The target was Ner, a DNA-binding transcriptional regulator of phage Mu: MERFDRDWHKADIKAALEKAGTNYEKLAEEHGIAGSTLRNALRFKYPKCERIIAQKIGVEPEVIWPSRYSQKCA

The starting binder was an antibody Fv, numbered here sequentially along each chain: VH: QVQLQQSGAELMKPGASVKISCKATGYGLDDLILAWVKQRPGHGLEWIGEIAPQYGLLNYNEKFKGKATFTADTSSNTAYMQLSSLTSEDSAVYYCARIDSRLLVIMYWGQGTTLTVSS VL: DIQMTQTTSSLSASLGDRVTISCRASQDLDTDLNWYQQKPDGTVKLLIYYGSNLHSGVPSRFSGSGSGTDYSLTISNLEQEDIATYFCQQEHAQTVTFGGGTKLEIK

Folding the sequences together gives this model.
């Protein structure tokens, strides 16, 4: 585990979506998918849903999930 | 209520492969998430990984990559775990368990499948 | 991986007693800690999720507490049906890990 490579806690992701004026259900509806589909990004590597969440929050996916995007040469 | 029915006990020889099944019934099967857990006496519980069959999503514990392979038949709501190249260290009780899709907690457990590997 | 330690591997108590089972993590879990009961027949049930939330259908004599790296499961007014092994489990990290278990017996 690297010092600055900590995935966001799921509560912090939810709070960031709320600060952006949305939630999982609203964001999923905007993209034509189910809220449970977006929540799968919380347990699985799921690049499509990770991108949807990160874009709404205003960061790159690797900011939220550094463990999923880390390469050995980083 | 959610129920998980696992396949029966298996007696296998070293070097063989085995496939354990876990059939889910109840509500919410469209967003089914199943975990697999190994229990050996003296080694406690080990999480092997998890599968979301409707989405084709897999997550393996690094320790079990190459040992365990998850598949599923979404039409029958049945998940499978194949264990390859069996050794005596694979002798254990194996559980499947349903992860609640809202809370993301391992919540409902199958009855367990005992695997015995002996020469 | 996050190491989960239950230093007490077995515990004896009398009916009606209050029992506390401890669990320590190698790093802060931010309450991503659950408790499970495994009966002697192998049946496993969720008791407590996210540190202190009682799962539906679990008797109120069970409670969870703690934060950070230190968590406890408390059983008040111990009953015969509480004979089981109790496991803590973290899901803070992507790789799930369990404590070694605490076997509870009636003396």
């Amino acid at each position: 585990m690297e010092r600055f490579d900590r995935d966001w806690h799921k509560a912090d992701i939810k709070a960031a979506l709320e600060k952006a004026g949305t939630n999982y259900e609203k964001l999923a509806e905007e993209h034509g998918i189910a809220g449970s589909t977006l929540r799968n990004a919380l347990r699985f590597k799921y690049p499509k849903c990770e991108r949807i969440i990160a874009q709404k929050i205003g960061v790159e996916p690797e900011v939220i999930w550094p463990s999923r995007y880390s390469q050995k040469c980083a | 209520q959610v129920q998980l029915q696992q396949s029966g006990a298996e007696l296998m020889k070293p070097g063989a492969s085995v496939k354990i099944s876990c059939k889910a019934t109840g509500y919410g099967l469209d967003d089914l998430i199943l975990a697999w857990v190994k229990q050996r006496p003296g080694h406690g519980l080990e999480w092997i990984g998890e599968i979301a069959p409707q989405y084709g999503l897999l997550n393996y514990n690094e320790k079990f990559k190459g040992k365990a392979t998850f598949t599923a038949d979404t039409s029958s709501n049945t998940a499978y775990m194949q264990l390859s190249s069996l050794t005596s260290e694979d002798s254990a009780v194996y559980y499947c368990a349903r992860i609640d899709s809202r809370l993301l907690v391992i919540m409902y457990w199958g009855q367990g499948t005992t695997l015995t590997v002996s020469s | 991986d996050i190491q989960m330690t239950q230093t007490t591997s077995s515990l004896s108590a009398s009916l009606g007693d209050r029992v506390t089972i401890s669990c320590r993590a190698s790093q802060d879990l931010d309450t991503d800690l659950n408790w499970y009961q495994q009966k002697p027949d192998g049946t496993v049930k969720l008791l407590i999720y996210y540190g202190s939330n009682l799962h539906s259908g679990v008797p109120s004599r069970f409670s969870g507490s703690g934060s950070g790296t230190d968590y406890s499961l408390t059983i008040s007014n111990l009953e015969q049906e509480d004979i089981a092994t109790y496991f803590c489990q973290q899901e803070h990290a992507q790789t799930v890990t369990f404590g070694g278990g605490t076997k509870l017996e009636i003396k």

The site on Ner comprised helical residues Lys10, Ser36, Thr37, Arg39, Asn40, Leu42, Arg43 and Arg68, and loop residues Arg6, Asp7, Trp8, His9, Phe44, Lys45 and Tyr46. All structures and binding outcomes here are predictions, with no experiment behind them. Each trial was compared with the baseline, the best design up to that point, beginning with an Fv that could not be placed reliably on Ner.

## Trial 1

Heavy Leu104Pro/light Tyr50Glu was predicted to diminish binding. These positions lie in CDR-H3 and CDR-L2, respectively. With no dependable model of the complex before or after, contacts could not explain the loss.

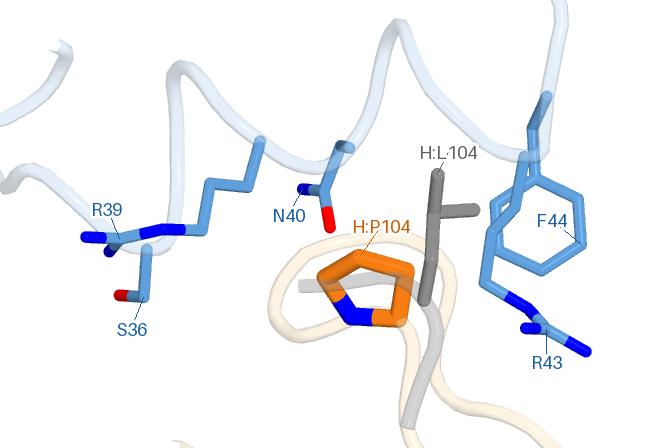
Heavy Leu104Pro near Ner's Arg39, Arg43 and Phe44, with the old binder laid onto the new pose (old side chain gray, new orange, target blue). Dashes in these pictures mark polar contacts in a single prediction; the discussion ignores those that don't recur across predictions.

## Trial 2

Heavy Ile99Val/Leu104Glu left predicted binding about the same. Trimming one CDR-H3 side chain and making another acidic did not settle the Fv onto the target, and the starting design remained the baseline.

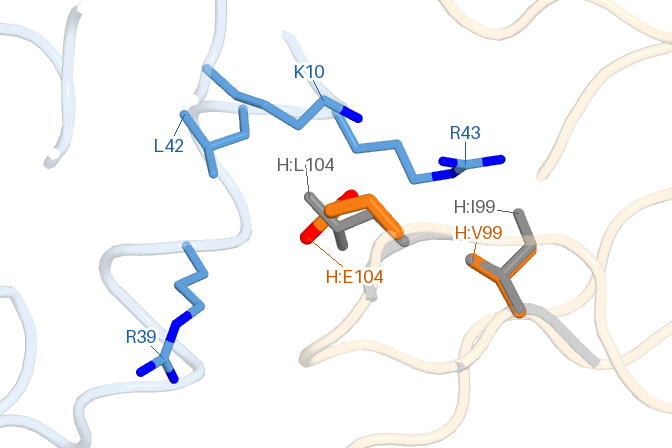
Heavy Ile99Val/Leu104Glu with Ner's Lys10, Arg39, Leu42 and Arg43.

## Trial 3

Heavy Glu50Gln/light Tyr50Leu was expected to hurt. It removed a charge from CDR-H2 and an aromatic ring from CDR-L2, but the binding mode was still too uncertain to say which mattered.

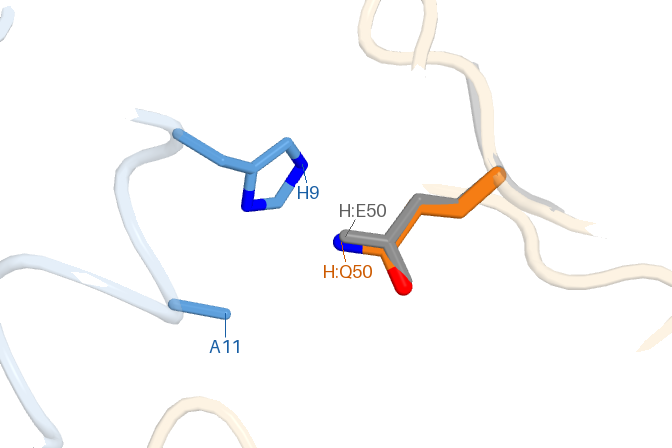
Heavy Glu50Gln near Ner's His9 and Ala11, with the old binder laid onto the new pose.

## Trial 4

Heavy Leu104Gln/light His92Tyr was predicted to boost binding greatly. A well-defined complex appeared, with heavy Gln104 lying against Ner's Lys10, Leu42 and Arg43 and hydrogen bonding to that arginine. In CDR-L3, light Tyr92 rested on the target's His9.

Glutamine offers methylenes for packing and an amide for hydrogen bonding, which plausibly suited this partly polar patch better than leucine. The credit could not be divided between the substitutions, and both entered the baseline.

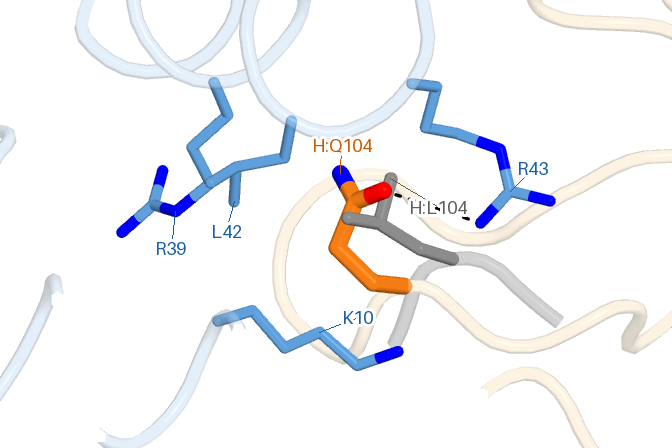
Heavy Leu104Gln among Ner's Lys10, Arg39, Leu42 and Arg43.

## Trial 5

The light Asp32Pro/Tyr92Leu variant was predicted to bind worse. In CDR-L1, light Asp32 had made a hydrogen bond to Ner's His9 and a salt bridge with its Lys10; proline kept only the packing against the histidine. Light Leu92 still met that histidine, while light Tyr50 lost contact with the lysine. The missing polar bonds were the likeliest cost.

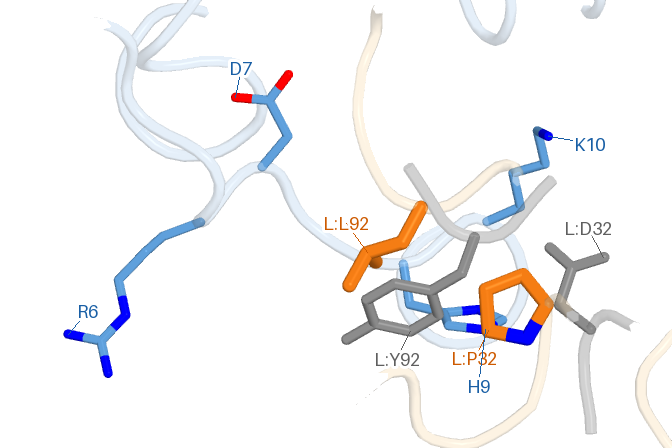
Light Asp32Pro/Tyr92Leu beside Ner's Arg6, Asp7, His9 and Lys10.

## Trial 6

Light Gln27Pro/Val96Ile was computed to be unfavorable. Proline gave up the glutamine's faint contact with Ner's Arg6, and light Ile96 grazed the target's Arg43 just as valine had. A close approach between light Asp30 and Ner's Asp12 also disappeared, which should have eased repulsion. The contacts therefore explained little, although proline may have constrained CDR-L1.

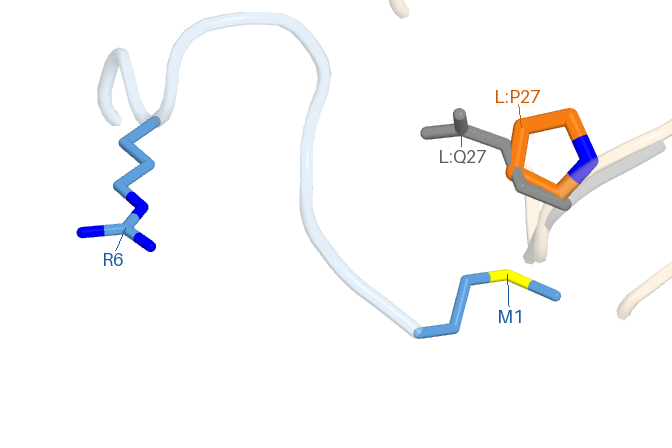
Light Gln27Pro near Ner's Met1 and Arg6.

## Trial 7

With heavy Asp31Lys/Ser101Asp, predicted binding was essentially unchanged. In CDR-H3, heavy Ser101 had only skimmed Ner's Ser36 and Arg39, whereas aspartate sat against the serine and formed a salt bridge with the arginine. However, the CDR-H1 lysine lost the contact heavy Asp31 had made with the target's Ser36, and heavy Tyr55 lost its contact with Ner's Asn40. Gain and loss may have cancelled, and neither substitution was kept.

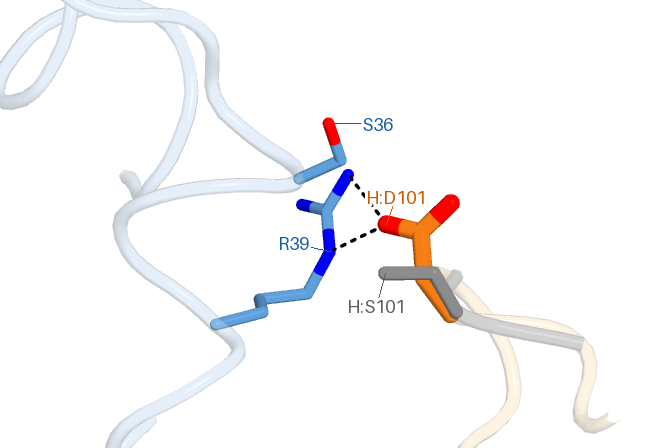
Heavy Ser101Asp facing Ner's Ser36 and Arg39.

## Trial 8

Heavy Tyr55Lys/Asn59Ile was expected to hurt badly. In CDR-H2, heavy Tyr55 had covered Ner's Thr37, Asn40 and Tyr46, hydrogen bonding to the threonine. Heavy Asn59 had bonded to the backbone of the target's Arg43 and leaned on its Phe44.

The variant could no longer be placed reliably. Lysine brought positive charge toward an already basic surface, and isoleucine's side chain cannot hydrogen bond; either could have been responsible.

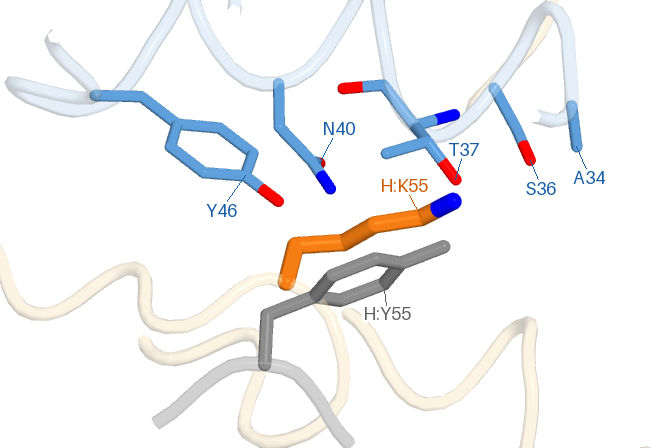
Heavy Tyr55Lys near Ner's Thr37, Asn40 and Tyr46, with the variant laid onto the earlier design's pose.

## Trial 9

For heavy Gln104Met/light Val96Tyr, the prediction was much worse binding. The defined binding mode was lost again. Methionine has roughly glutamine's reach but lacks the amide that had bonded to Ner's Arg43. Light Val96 had lain at the edge of that same arginine, so a bulky tyrosine may also have crowded it.

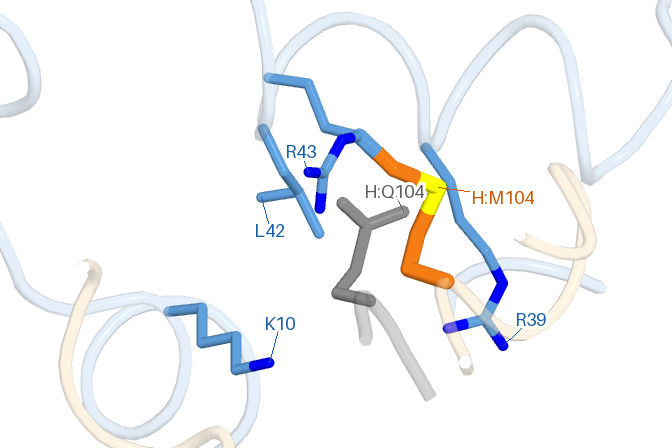
Heavy Gln104Met with Ner's Lys10, Arg39, Leu42 and Arg43.

## Trial 10

Heavy Ser101Asp/light Asp30Ile was computed to be favorable. Heavy Asp101 again formed the salt bridge with Ner's Arg39, nestling against both that residue and Ser36. Light Ile30 made no lasting contact, but removed a carboxylate from beside the target's Asp12. A backbone hydrogen bond from light Glu91 to Ner's Lys10 was lost.

Added attraction and reduced repulsion probably outweighed that loss, though neither substitution was tested alone. The pair was carried forward.

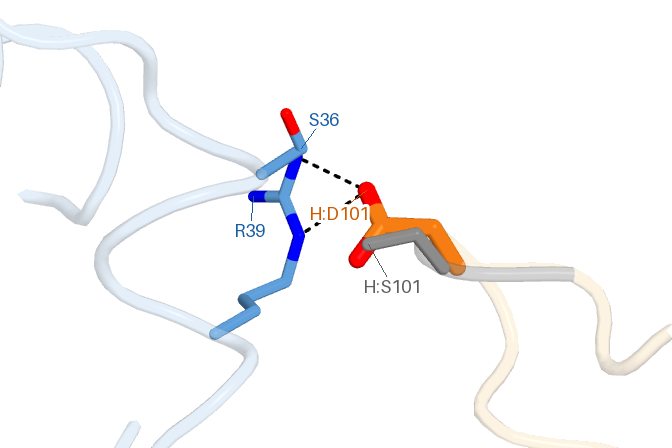
Heavy Ser101Asp alongside Ner's Ser36 and Arg39.

## Trial 11

Heavy Glu50Tyr/Gln104Tyr was predicted to diminish binding sharply. Both original residues had held Ner's Arg43, heavy Glu50 by a salt bridge and heavy Gln104 by a hydrogen bond, and the glutamate had also touched the target's Phe44. With tyrosines in their places, no trustworthy complex emerged, presumably because the rings were too large or poor partners for the arginine.

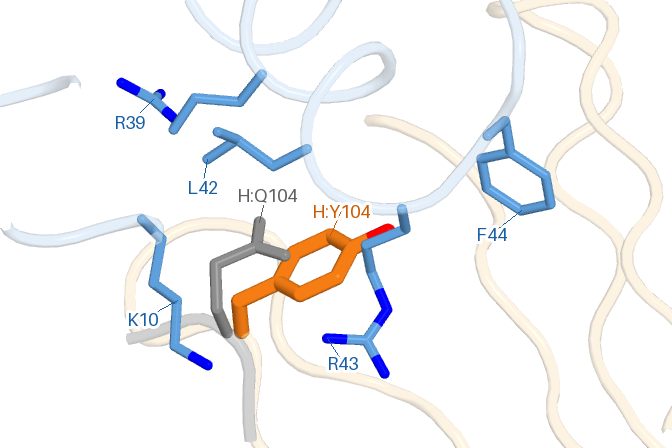
Heavy Gln104Tyr near Ner's Lys10, Leu42 and Arg43, with the variant laid onto the earlier design's pose.

## Trial 12

The heavy Tyr55Phe/Leu58Thr variant was predicted to bind better. Phenylalanine stayed against Ner's Thr37 and Asn40, but lost the hydrogen bond to the threonine and the contact with the target's Tyr46. Heavy Thr58 brushed Ner's Phe44 as lightly as leucine had. The contacts did not account for the gain, although they suggested that the tyrosine hydroxyl was dispensable. This became the baseline.

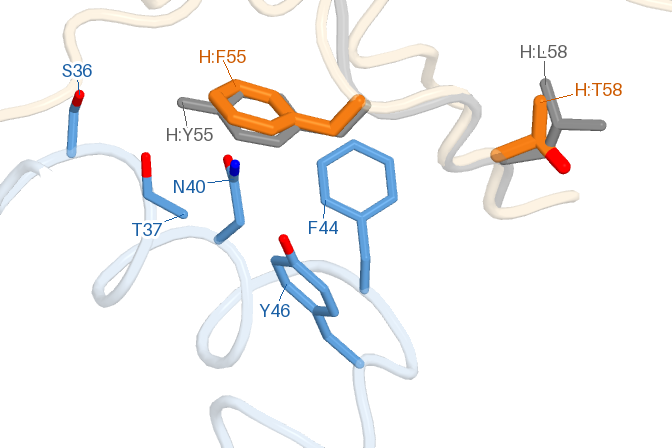
Heavy Tyr55Phe/Leu58Thr beside Ner's Thr37, Asn40, Phe44 and Tyr46.

## Trial 13

Heavy Asp31Glu/Asp101Glu was computed to be strongly unfavorable. Heavy Glu31 only grazed Ner's Ser36, and heavy Glu101 kept the salt bridge to the target's Arg39 but no longer lay snugly against it. Heavy Phe55 also slipped off Ner's Asn40. Since the charges were unchanged, the extra methylenes probably spoiled the fit along this helix, though the penalty was large for such modest contact changes.

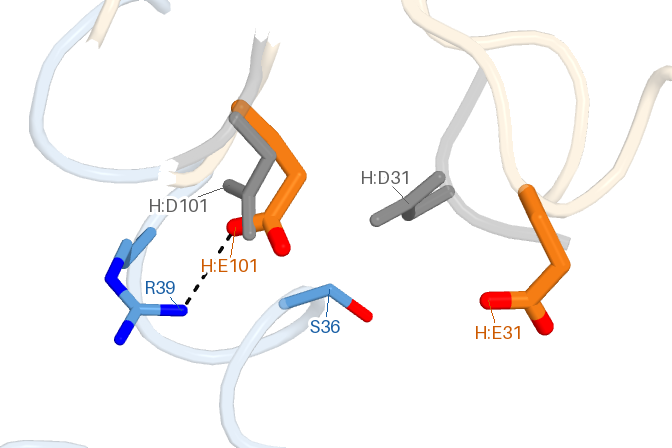
Heavy Asp31Glu/Asp101Glu opposite Ner's Ser36 and Arg39.

## Trial 14

Heavy Ile51Met/Ile99Leu was expected to hurt. Both positions kept their contacts, heavy Met51 marginally with Ner's Phe44 and heavy Leu99 with its Arg43. Heavy Ile33 and Glu50 gained packing against that arginine, and light Glu91 recovered its backbone bond to the target's Lys10, while heavy Phe55 left Ner's Asn40. These changes gave no clear explanation; losing the beta-branched isoleucines may have disturbed the Fv's own packing.

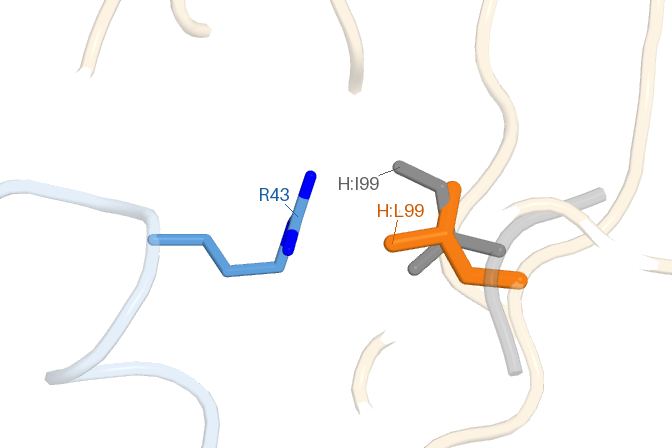
Heavy Ile99Leu next to Ner's Arg43.

## Trial 15

Heavy Pro53Val/light Ala93Pro was expected to help. Heavy position 53 stayed clear of the target, and light Pro93 made just a glancing new contact with Ner's Asp7. The more telling changes were nearby: light Gln27 gained a hydrogen bond to the target's Arg6, and light Tyr92 one to the backbone of its Asp7.

Proline may have stiffened CDR-L3 in a useful shape, though the valine could also have contributed. Heavy Phe55 lost contact with Ner's Asn40 here too, so that contact seemed inessential. Both substitutions joined the baseline.

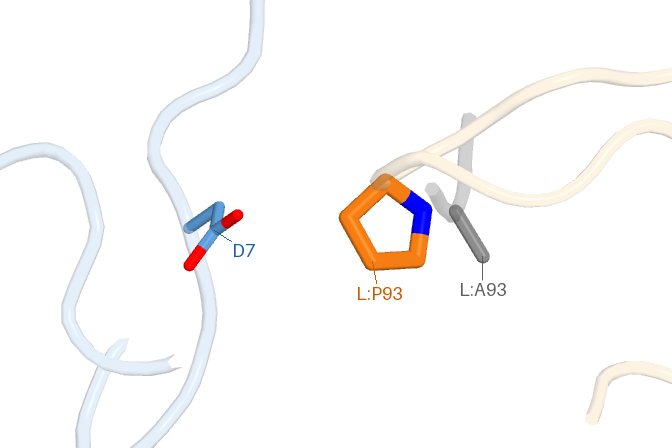
Light Ala93Pro beside Ner's Asp7.

## Trial 16

With heavy Glu50Leu/Thr58Tyr, the Fv was predicted to bind far worse. Heavy Leu50 lay against Ner's Arg43 and Phe44 but could not form the salt bridge, and heavy Tyr58 remained peripheral to that phenylalanine. Heavy Gln104 traded its packing against the target's Arg43 for a backbone hydrogen bond to it and contact with Arg39. The light-chain bonds gained in trial 15 vanished.

Every replacement of heavy Glu50 had come in a variant predicted to be worse, suggesting that its charge mattered, though none isolated it.

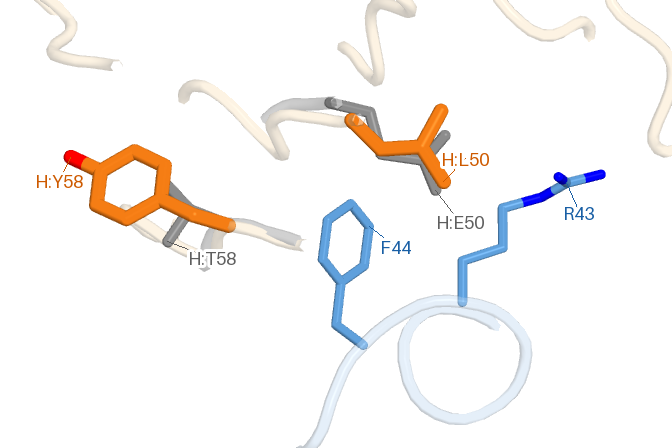
Heavy Glu50Leu/Thr58Tyr with Ner's Arg43 and Phe44.

## Trial 17

Heavy Phe55Leu/light Asp32Gln was predicted to diminish binding. Leucine touched Ner's Tyr46 instead of its Thr37. Light Gln32 merely brushed the target's Lys10 and Ala11, giving up the salt bridge to the lysine and the hydrogen bond and packing with Ner's His9. Together with trial 5, this pointed to a preference for aspartate there, although losing the heavy-chain ring may have added to the cost.

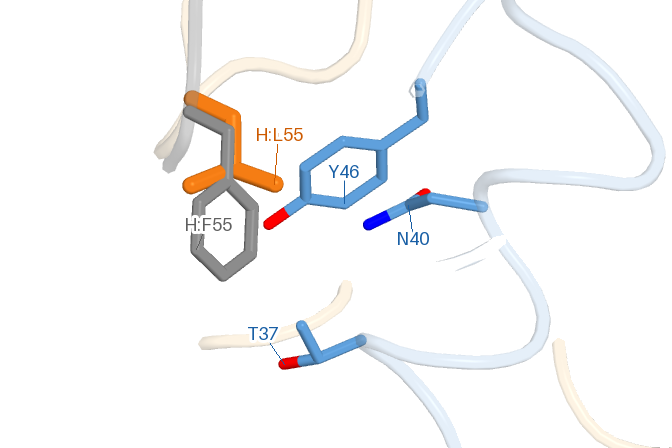
Heavy Phe55Leu near Ner's Thr37, Asn40 and Tyr46.

## Trial 18

Heavy Ile99Val/light Glu91Ser made little difference to predicted binding. Valine preserved the contact with Ner's Arg43. Serine lost the glutamate's salt bridges to the target's Lys10 and Arg43, retaining only a faint touch on the lysine, and light Gln27 lost its bond to Ner's Arg6. Perhaps light Asp32 and heavy Glu50 already satisfied the two charges left behind. The baseline stood.

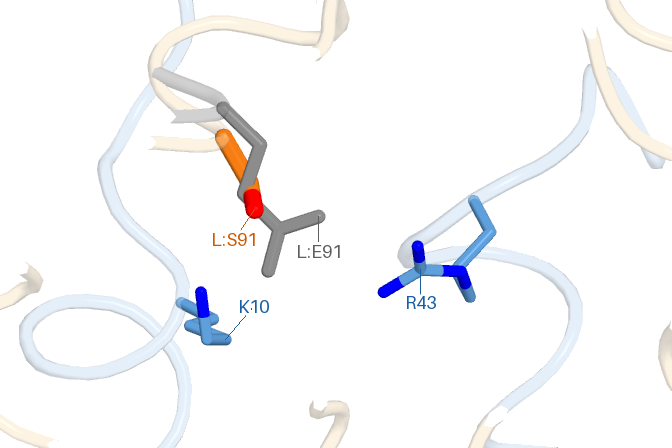
Light Glu91Ser near Ner's Lys10 and Arg43.

## What the predictions favored

The best design came from trial 15 and was predicted to bind far better than the start, through a well-defined interface. It carried heavy Pro53Val/Tyr55Phe/Leu58Thr/Ser101Asp/Leu104Gln and light Asp30Ile/His92Tyr/Ala93Pro: VH: QVQLQQSGAELMKPGASVKISCKATGYGLDDLILAWVKQRPGHGLEWIGEIAVQFGLTNYNEKFKGKATFTADTSSNTAYMQLSSLTSEDSAVYYCARIDDRLQVIMYWGQGTTLTVSS VL: DIQMTQTTSSLSASLGDRVTISCRASQDLITDLNWYQQKPDGTVKLLIYYGSNLHSGVPSRFSGSGSGTDYSLTISNLEQEDIATYFCQQEYPQTVTFGGGTKLEIK

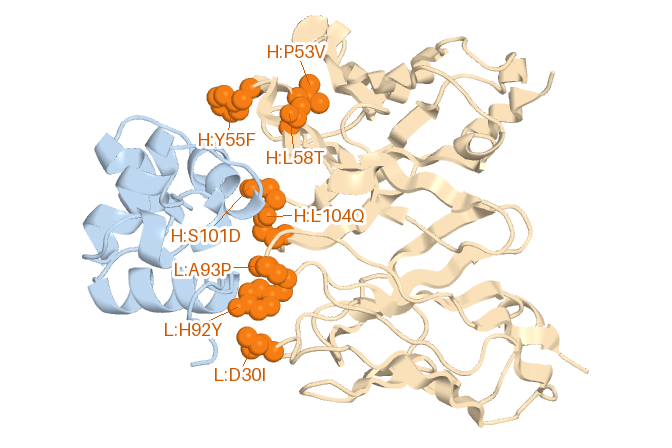
The final complex, with Ner pale blue, the Fv pale orange and the side chains that differ from the start as orange spheres.

The predictions favored well-placed acidic and amide side chains against Ner's basic residues, though paired substitutions left each individual preference an inference. The target's Arg43 was central, held by heavy Glu50 and Gln104, flanked by heavy Ile99 and bonded at its backbone by heavy Asn59. Short aspartates suited heavy position 101, facing Ner's Arg39, heavy 31, facing its Ser36, and light 32, facing its His9 and Lys10. Light Tyr50 also bonded to that lysine, while the salt bridges of light Glu91 appeared expendable.

Around this polar core, the models favored nonpolar cover for Ner's Phe44 from heavy Ile33, Ala52 and Leu57, and an aromatic ring at heavy 55 against its Thr37. Light Tyr92, with proline next to it, engaged the target's Arg6, Asp7 and His9.

The predictions argued against removing the charge at heavy 50 or light 32, replacing the amides at heavy 59 or 104, lengthening the heavy-chain aspartates, crowding Ner's Arg43 with large rings, and leaving an acid beside its Asp12.